Researcher: This site on a plant 14-3-3 domain-containing protein is mostly helical, with a few hydrophobic side chains scattered among charged and amide groups. A nanobody has to cover the former while replacing the water that satisfies the latter.

The target sequence is: MEDPSRDANVYMAKLAEQAERYEEMVDYMEKVVKCSGEELTVEERNLLSVAYKNIVGSRRASWRIVSSIEQKEESKGNDEHVGLIRDYRIKVEGELSNICQNILSLLDSHLIPSAASHESKVFYLKMKGDYHRYLAEFKTGAERKEAAENTLLAYKSAQVIYFFYIMYMLLL

The starting nanobody is: QVQLVESGGGLVQVGGSLRLSCVVSGSTTFSNQVGWYRQAPGKRREMVADIGYTGDTKYAGSVKGRFTISRDNAKKTSYLQMNNVKPEDTGVYYCRLNTFREYWGQGTQVTVSS

The predicted pose of the binder on its target:
Amino acid sequence: MEDPSRDANVYMAKLAEQAERYEEMVDYMEKVVKCSGEELTVEERNLLSVAYKNIVGSRRASWRIVSSIEQKEESKGNDEHVGLIRDYRIKVEGELSNICQNILSLLDSHLIPSAASHESKVFYLKMKGDYHRYLAEFKTGAERKEAAENTLLAYKSAQVIYFFYIMYMLLL
Amino acid sequence: QVQLVESGGGLVQVGGSLRLSCVVSGSTTFSNQVGWYRQAPGKRREMVADIGYTGDTKYAGSVKGRFTISRDNAKKTSYLQMNNVKPEDTGVYYCRLNTFREYWGQGTQVTVSS
């Protein structure tokens, strides 16, 4: 049974991409993911990936710039500026945390459980590794250690599945 | 899903005090800006106060010196202390959380009477 709202959300995600409105693109693709019952098509999966890569990518770039400026001001002893920059960095880190947790939740609750093919499972497990890796870039202490461990676990899971798939394709 | 629930609204006398609370639940780190907005009947929603994770605050001119915003990050809660209230403070007060997307609460009514 075709879901007209699913088709409309996919169309709107493509429109939002063309308009460079990536937060809205994420919103449309989340509606597609939460639409009952069906695995995403290859096209839909790629749209979801693009949407999240854009919103996380802009914040990762911002974080690197703000962190670099913070280090320079610290070395100059500009304590008032360091305080302002730290507050701004924490704001960007908050956005990064929420983006990563949002997609990781979708991966764990919807996308990975519904993945039928080896290719889909590898795609989503690689994606899961990527977003845990992004958390590890700015998290510290126990949170960084946990993110790093989850990164490795996800990539190794993807690698195992990929290896068995390649062996089947190449079996002599 | 993220939910914002306001409470503490009600009837208050001119010159009196009231404390609003906003509890944030769901899959969020509560590490972003939290704000309070209000809407009087027939008017547009306006910013009242805003607070960052580290306690940095911003206020509308009309409430500066009378209202105080605060947050408890461990409880994922924001507070708006309303002192010396005026009739023009009457309206529905909304909690706002701005991460990479915008979340709003349902609102709580504040009515200032003489």
């Amino acid at each position: 049974m075709e879901d007209p709202s699913r088709d409309a959300n996919v169309y709107m995600a493509k429109l939002a991409e063309q308009a460079e409105r990536y937060e809205e693109m994420v919103d449309y693709m989340e509606k597609v993911v939460k639409c009952s019952g069906e695995e995403l098509t290859v096209e839909e999966r790629n749209l979801l990936s693009v949407a999240y890569k854009n919103i996380v990518g802009s914040r990762r770039a911002s974080w690197r710039i703000v962190s670099s400026i913070e280090q320079k001001e610290e070395s100059k002893g500009n304590d008032e500026h360091v305080g302002l920059i730290r507050d701004y960095r924490i704001k960007v880190e908050g956005e990064l945390s929420n983006i990563c947790q949002n997609i990781l939740s979708l991966l764990d609750s919807h996308l990975i459980p519904s993945a039928a093919s080896h290719e889909s499972k590898v795609f989503y497990l690689k994606m899961k590794g990527d977003y845990h890796r992004y958390l590890a870039e700015f998290k510290t202490g126990a949170e960084r250690k946990e993110a790093a461990e989850n990164t490795l676990l996800a990539y190794k899971s993807a690698q195992v599945i990929y290896f068995f798939y390649i062996m089947y394709m190449l079996l002599l | 899903q993220v939910q914002l629930v306001e409470s503490g609204g009600g009837l208050v006398q001119v010159g009196g005090s009231l404390r609003l609370s906003c509890v944030v639940s769901g899959s969020t780190t509560f590490s972003n800006q939290v704000g309070w907005y209000r809407q009087a009947p027939g008017k547009r929603r306006e910013m009242v106060a805003d607070i960052g994770y580290t306690g940095d605050t911003k206020y509308a001119g009309s409430v500066k010196g009378r209202f105080t915003i605060s947050r408890d990050n461990a409880k994922k809660t924001s507070y708006l202390q309303m002192n010396n209230v005026k009739p023009e403070d009457t309206g529905v007060y909304y909690c706002r959380l701005n991460t990479f997307r915008e979340y709003w609460g349902q609102g709580t009514q504040v009515t200032v009477s003489s």

Modeller: All structures and outcomes here are computed, not measured, so real binding may differ. At the start, the binder's CDR1 residues Thr28, Thr29 and Asn32 hydrogen-bond to target Asn98. In CDR2, Tyr53 rests on target Ile90, and Thr54 hydrogen-bonds to target Asp87. In CDR3, Phe100 lies against target Ile55, Asn98, Ile99 and Asn102, while Arg101 forms salt bridges with target Asp27 and Glu30.

Researcher: Taking that design as the reference, does T29D+T99S sacrifice binding strength?

Modeller: No, predicted strength improves greatly, and this becomes the reference. Binder Asp29 trades threonine's hydrogen bond to target Asn98 for one to Ser97 and a salt bridge with Lys139. Binder Ser99 still touches target Asn98 and now hydrogen-bonds to it, as do binder Tyr103 and the Ser27 backbone. Pairing a carboxylate with the lysine plausibly helps, though this trial cannot separate the mutations.

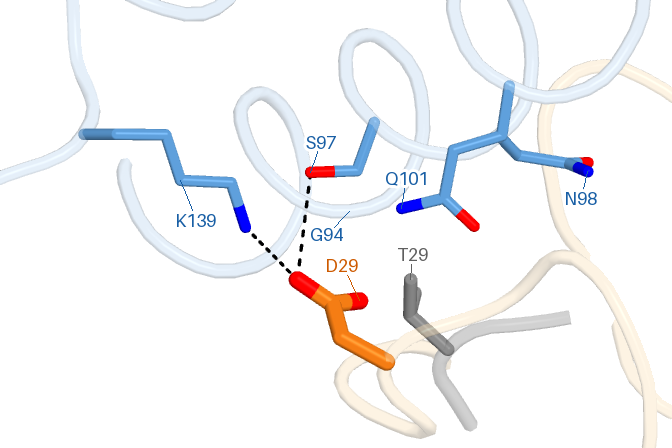
T29D is shown with the old side chain gray, the new one orange, and target residues including Ser97, Asn98 and Lys139 blue. The close-ups each come from a single predicted structure, whose polar contacts are dashed; some don't hold up in repeat predictions, and the text doesn't count them.

Researcher: Should I expect Y53F+R101E+Y103W to leave binding intact, or change it?

Modeller: Expect a large change for the worse, with no reliable placement of the binder. Glu101 puts a negative charge where arginine paired with target Asp27 and Glu30, so repulsion is a likely contributor. The binder also gives up Tyr53's hydroxyl and the tyrosine that bonded to target Asn98.

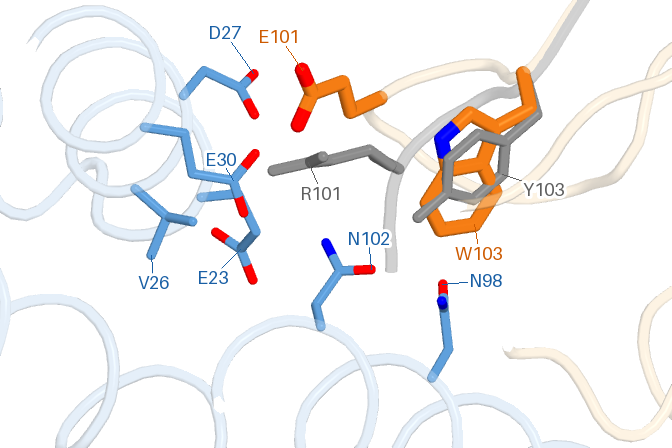
R101E+Y103W is overlaid on the reference pose near target Asp27, Glu30 and Asn98.

Researcher: Does the S27W+N32K variant weaken or strengthen the association?

Modeller: It weakens it sharply in the prediction, leaving the pose uncertain. Binder Ser27 lay against target Gln101, while binder Asn32 sat on target Gly94 and bonded to the Lys91 backbone. Larger side chains may not fit so near the helix, but either mutation could be responsible.

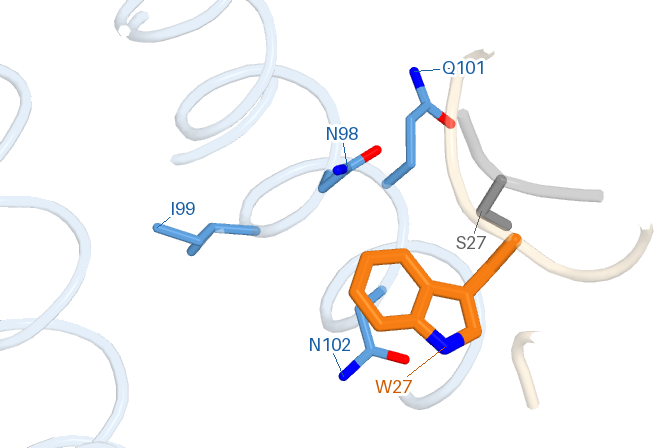
S27W is shown beside target Asn98, Gln101 and Asn102.

Researcher: Does S31F+Y103E cost binding strength?

Modeller: Yes, much of the predicted strength goes, and no dependable complex emerges. Binder Ser31 only grazed target Ile90 and Gly94, while binder Tyr103 leaned on and bonded to target Asn98. Phenylalanine might crowd the helix, and glutamate might substitute poorly for a ring.

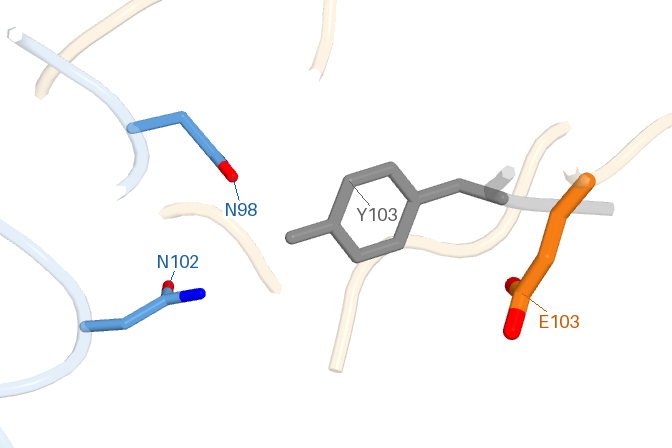
Y103E is shown with target Asn98 and Asn102.

Researcher: Would R101Q+Y103S leave binding as it is?

Modeller: No, modelled binding becomes far worse, and the geometry is unresolved. Neutral glutamine cannot reproduce the binder's salt bridges to target Asp27 and Glu30, and serine lacks tyrosine's reach toward target Asn98. Removing these attractions together seems enough, without any charge reversal.

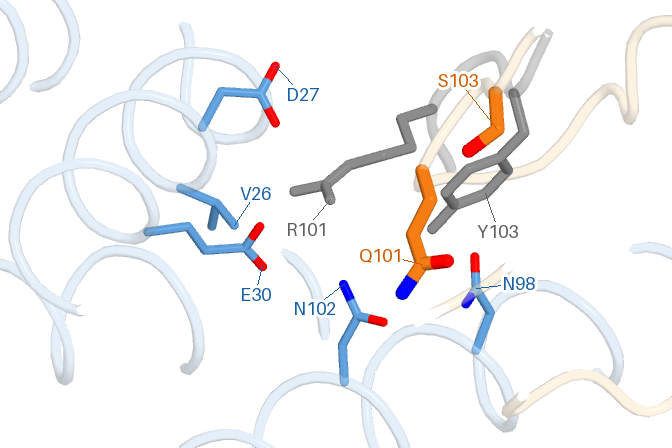
R101Q+Y103S is overlaid on the reference pose near target Asp27, Glu30 and Asn98.

Researcher: Does S27G+F100N+Y103R weaken or strengthen the association?

Modeller: It is predicted to weaken it greatly, with no trustworthy pose. The binder loses Ser27's side chain beside target Gln101, Phe100's ring against target Ile55 and Ile99, and Tyr103's ring on target Asn98. A small polar asparagine probably suits those isoleucines badly, though its share of the loss is unknown.

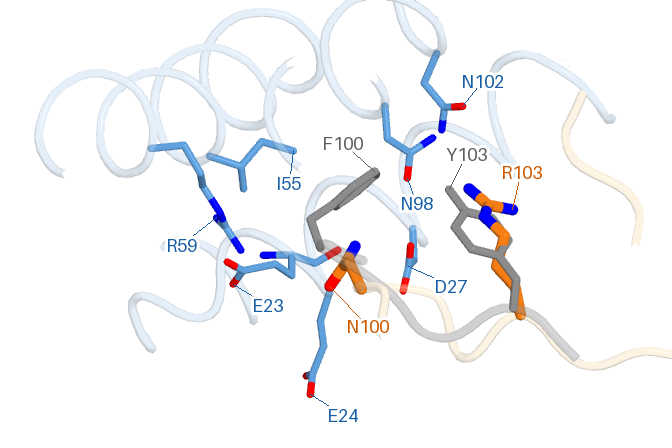
F100N+Y103R is overlaid on the reference pose near target Ile55, Arg59 and Asn98.

Researcher: Does Y53R+F100Y sacrifice strength?

Modeller: Yes, predicted strength falls. Binder Arg53 only brushes target Ile90, where tyrosine packed. Binder Tyr100 keeps the ring's contacts, reaches target Glu95 and hydrogen-bonds to target Asn102, as does binder Tyr103. Lost hydrophobic packing, or the cost of burying a hydroxyl, may outweigh the added bonds.

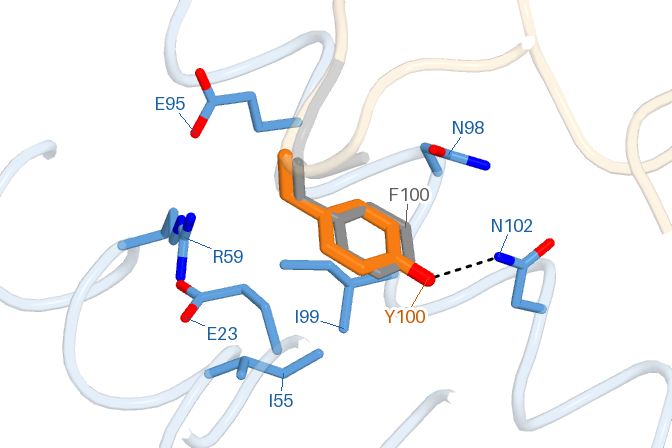
F100Y is shown among target Ile55, Glu95, Ile99 and Asn102.

Researcher: Should I expect S27Q+T57P to leave binding intact, or change it?

Modeller: Expect a change for the better, and both mutations enter the reference. Binder Gln27 keeps the backbone bond to target Asn98, and its longer side chain extends the contact from target Gln101 to Asn102 and Ser105. That may explain the gain. Binder position 57 makes no lasting contact before or after, although proline could stiffen its loop.

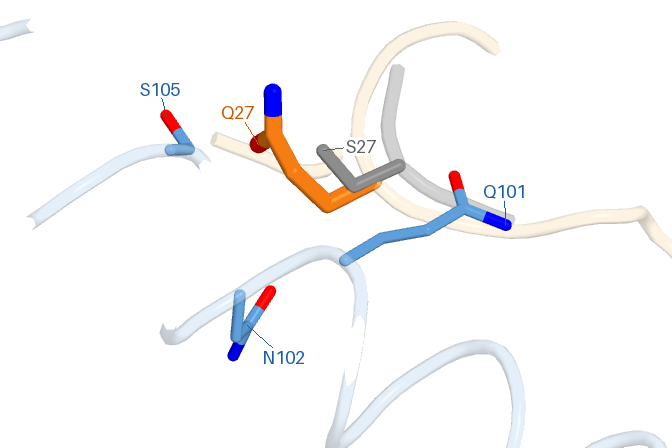
S27Q is shown alongside target Gln101, Asn102 and Ser105.

Researcher: Does S31V+F100A+Y103W loosen or tighten the association?

Modeller: It loosens the predicted association severely, and the binder cannot be placed with confidence. Valine lacks the hydroxyl of binder Ser31, which in this reference bonds to target Gly94's backbone. Alanine probably leaves target Ile55 and Ile99 uncovered, and tryptophan may not fit against target Asn98 as tyrosine did.

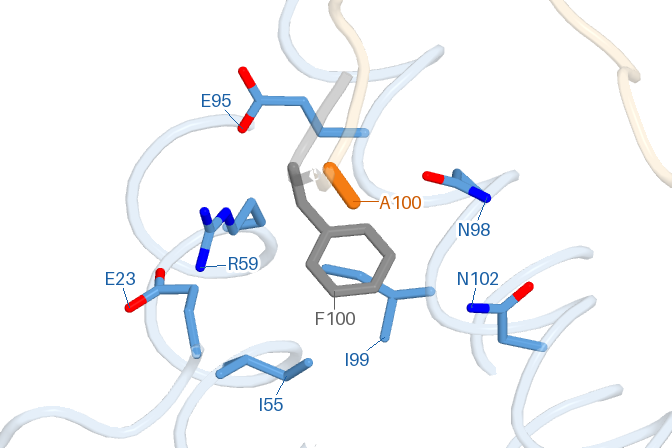
F100A is overlaid on the reference pose near target Ile55, Asn98 and Ile99.

Researcher: Does T28I+S31N give up any strength?

Modeller: No, predicted strength is roughly preserved, and the reference stays. Binder Ile28 retains the backbone bond to target Gln101 and adds packing against Asn98, while binder Asn31 loses the bond to target Gly94. The backbone bond to target Asn98 passes from binder Gln27 to Asp29, and Gln27 leaves target Gln101 and Ser105. Gains and losses appear to cancel.

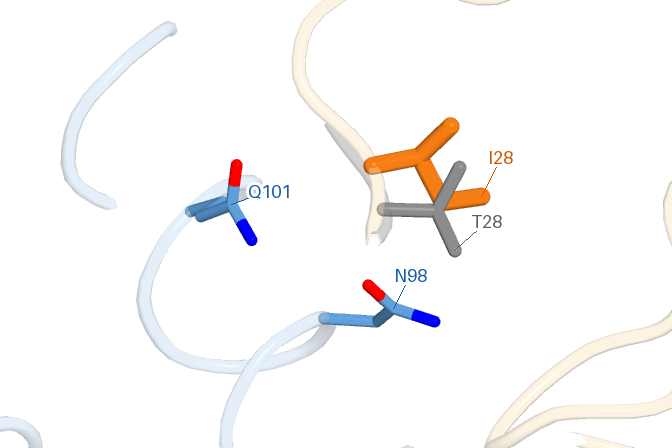
T28I is shown next to target Asn98 and Gln101.

Researcher: Would Q27S+D29T+S31T preserve binding, or alter it?

Modeller: It alters computed binding much for the worse. Binder Ser27 keeps only its contact with target Gln101, binder Thr29 cannot form the salt bridge with target Lys139, and binder Thr31 exchanges the bond to target Gly94 for contact with Ile90. Reversing the earlier mutations at 27 and 29 probably matters, though Thr31 could contribute.

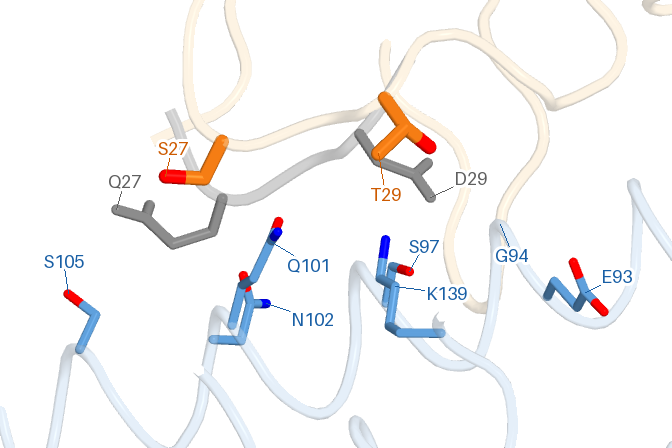
Q27S+D29T is shown with target Ser97, Gln101, Ser105 and Lys139.

Researcher: Does Q27Y+T28E weaken or strengthen the association?

Modeller: It weakens it markedly, as modelled. Binder Tyr27 lies on target Asn98 and bonds to the Gly94 backbone, abandoning Gln101, Asn102 and Ser105. Binder Glu28 touches target Gln101 without the former backbone bond and comes close to target Glu143. A displaced loop and charge repulsion are both plausible causes.

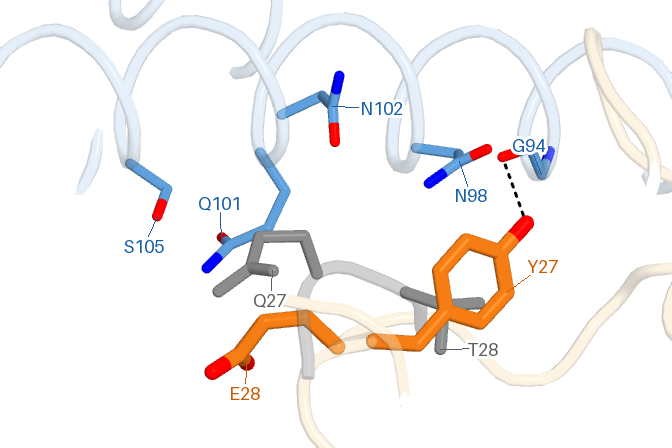
Q27Y+T28E is shown near target Gly94, Asn98 and Gln101.

Researcher: Does G26V+Y53F+F100I sacrifice binding strength?

Modeller: Yes, the predicted loss is large, and no pose is convincing. Binder Gly26 scarcely reached target Gln101, but valine could restrict the loop. Phe53 keeps a ring for target Ile90 without the hydroxyl. Ile100 is hydrophobic, yet its branched shape may not cover target Ile55 and Ile99 as a flat ring does.

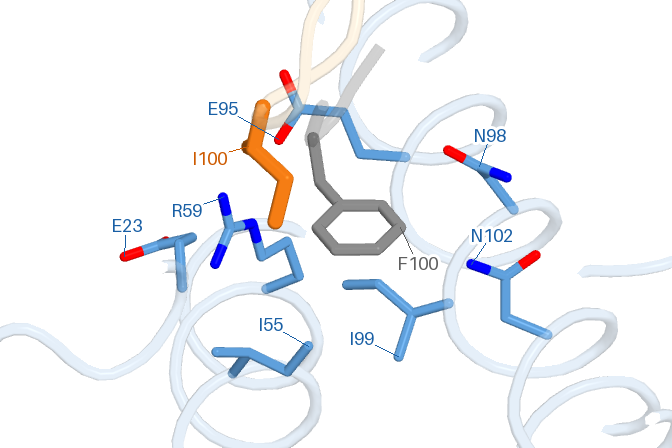
F100I is overlaid on the reference pose near target Ile55, Asn98 and Ile99.

Researcher: Should I expect T54V+Y103S to leave binding intact?

Modeller: No, expect it to be far worse, with the binder's position in doubt. Valine resembles binder Thr54 in shape but lacks a hydroxyl for target Asp87, and serine removes the ring that met target Asn98. Either loss might account for the result.

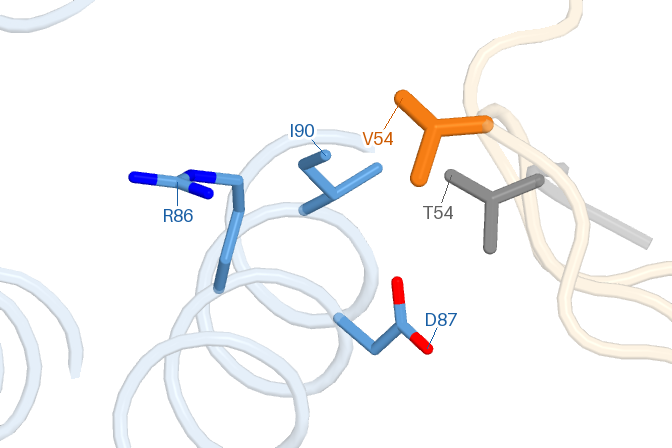
T54V is shown beside target Arg86, Asp87 and Ile90.

Researcher: Does D29S+Y53R make the association weaker or stronger?

Modeller: Much weaker in the prediction, which settles on no clear arrangement. Serine removes the binder's charge opposite target Lys139, and arginine replaces the ring on target Ile90. Y53R also appeared in a milder loss, which suggests that the salt bridge matters, although the other residues differed.

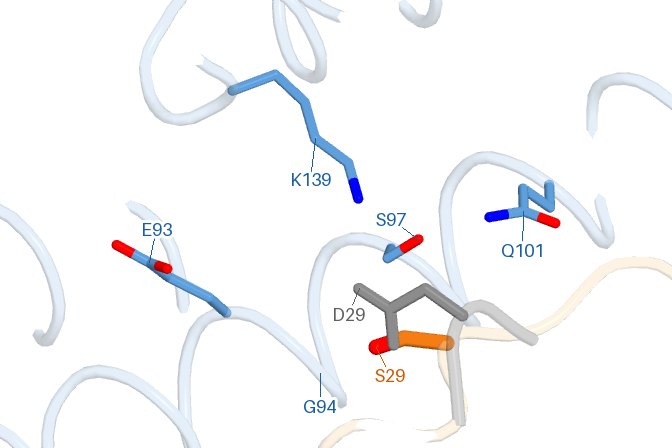
D29S is overlaid on the reference pose near target Ser97 and Lys139.

Researcher: Does T28I+D56T+F100W sacrifice strength?

Modeller: No, predicted strength improves, and this becomes the reference. Binder Trp100 keeps phenylalanine's contacts and spreads onto target Val26, Glu95 and Asn102. Binder Ile28 again adds packing against target Asn98, while neither residue at binder position 56 holds a steady contact. Target Asn98 gains a backbone bond from binder Asp29 but loses its bonds with binder Gln27 and Tyr103. The larger ring is a likely source of the gain, though no trial isolates it.

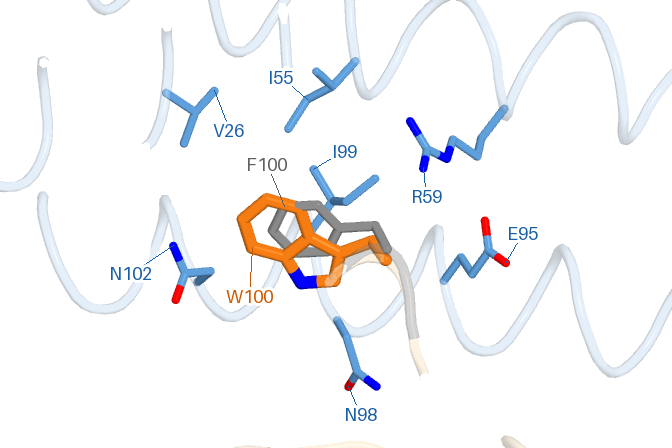
F100W is shown among target Val26, Ile55, Glu95, Ile99 and Asn102.

Researcher: Which design is best overall?

Modeller: That reference, which carries S27Q+T28I+T29D+D56T+T57P+T99S+F100W. It is predicted to bind far better than the start, with a confidently modelled interface.

Its sequence is: QVQLVESGGGLVQVGGSLRLSCVVSGQIDFSNQVGWYRQAPGKRREMVADIGYTGTPKYAGSVKGRFTISRDNAKKTSYLQMNNVKPEDTGVYYCRLNSWREYWGQGTQVTVSS

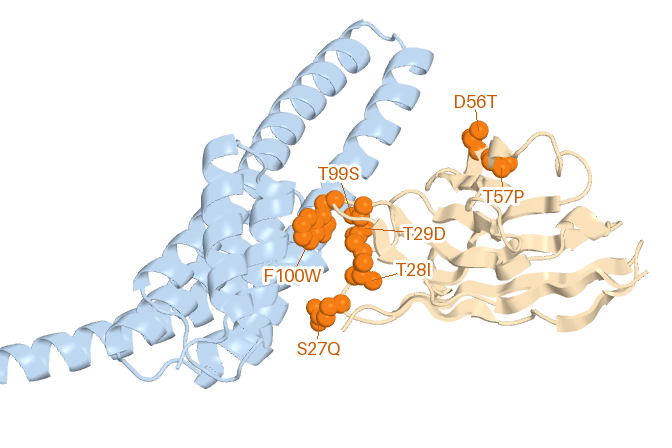
The final complex is shown with the target pale blue, the binder pale orange, and side chains that differ from the start as orange spheres.

Researcher: What does this target want from a binder?

Modeller: The predictions favor a broad aromatic side chain at binder position 100, with tryptophan covering target Val26, Ile55 and Ile99. They also favor complementary charges: binder Arg101 for target Asp27 and Glu30, and binder Asp29 for target Lys139.

Along the helix, target Asn98 takes hydrogen bonds from binder Ser99 and the Asp29 backbone, and target Gln101 takes one from the backbone of binder position 28, where threonine or isoleucine fits. Binder Asn32 supplies a compact amide for the backbone of target Lys91 and Glu95, and binder Tyr53 a ring for target Ile90. The favored designs also have glutamine at 27 and retain Thr54 and Tyr103. Every variant replacing Tyr103 fares far worse, although its hydrogen bond appears dispensable.

In the binder, the predictions disfavor small or nonaromatic residues at 100, acids at 28 or 101, loss of charge at 29 or 101, bulky rings at 27, and arginine at 53. Because the mutations always come in combination, each of these preferences remains an inference.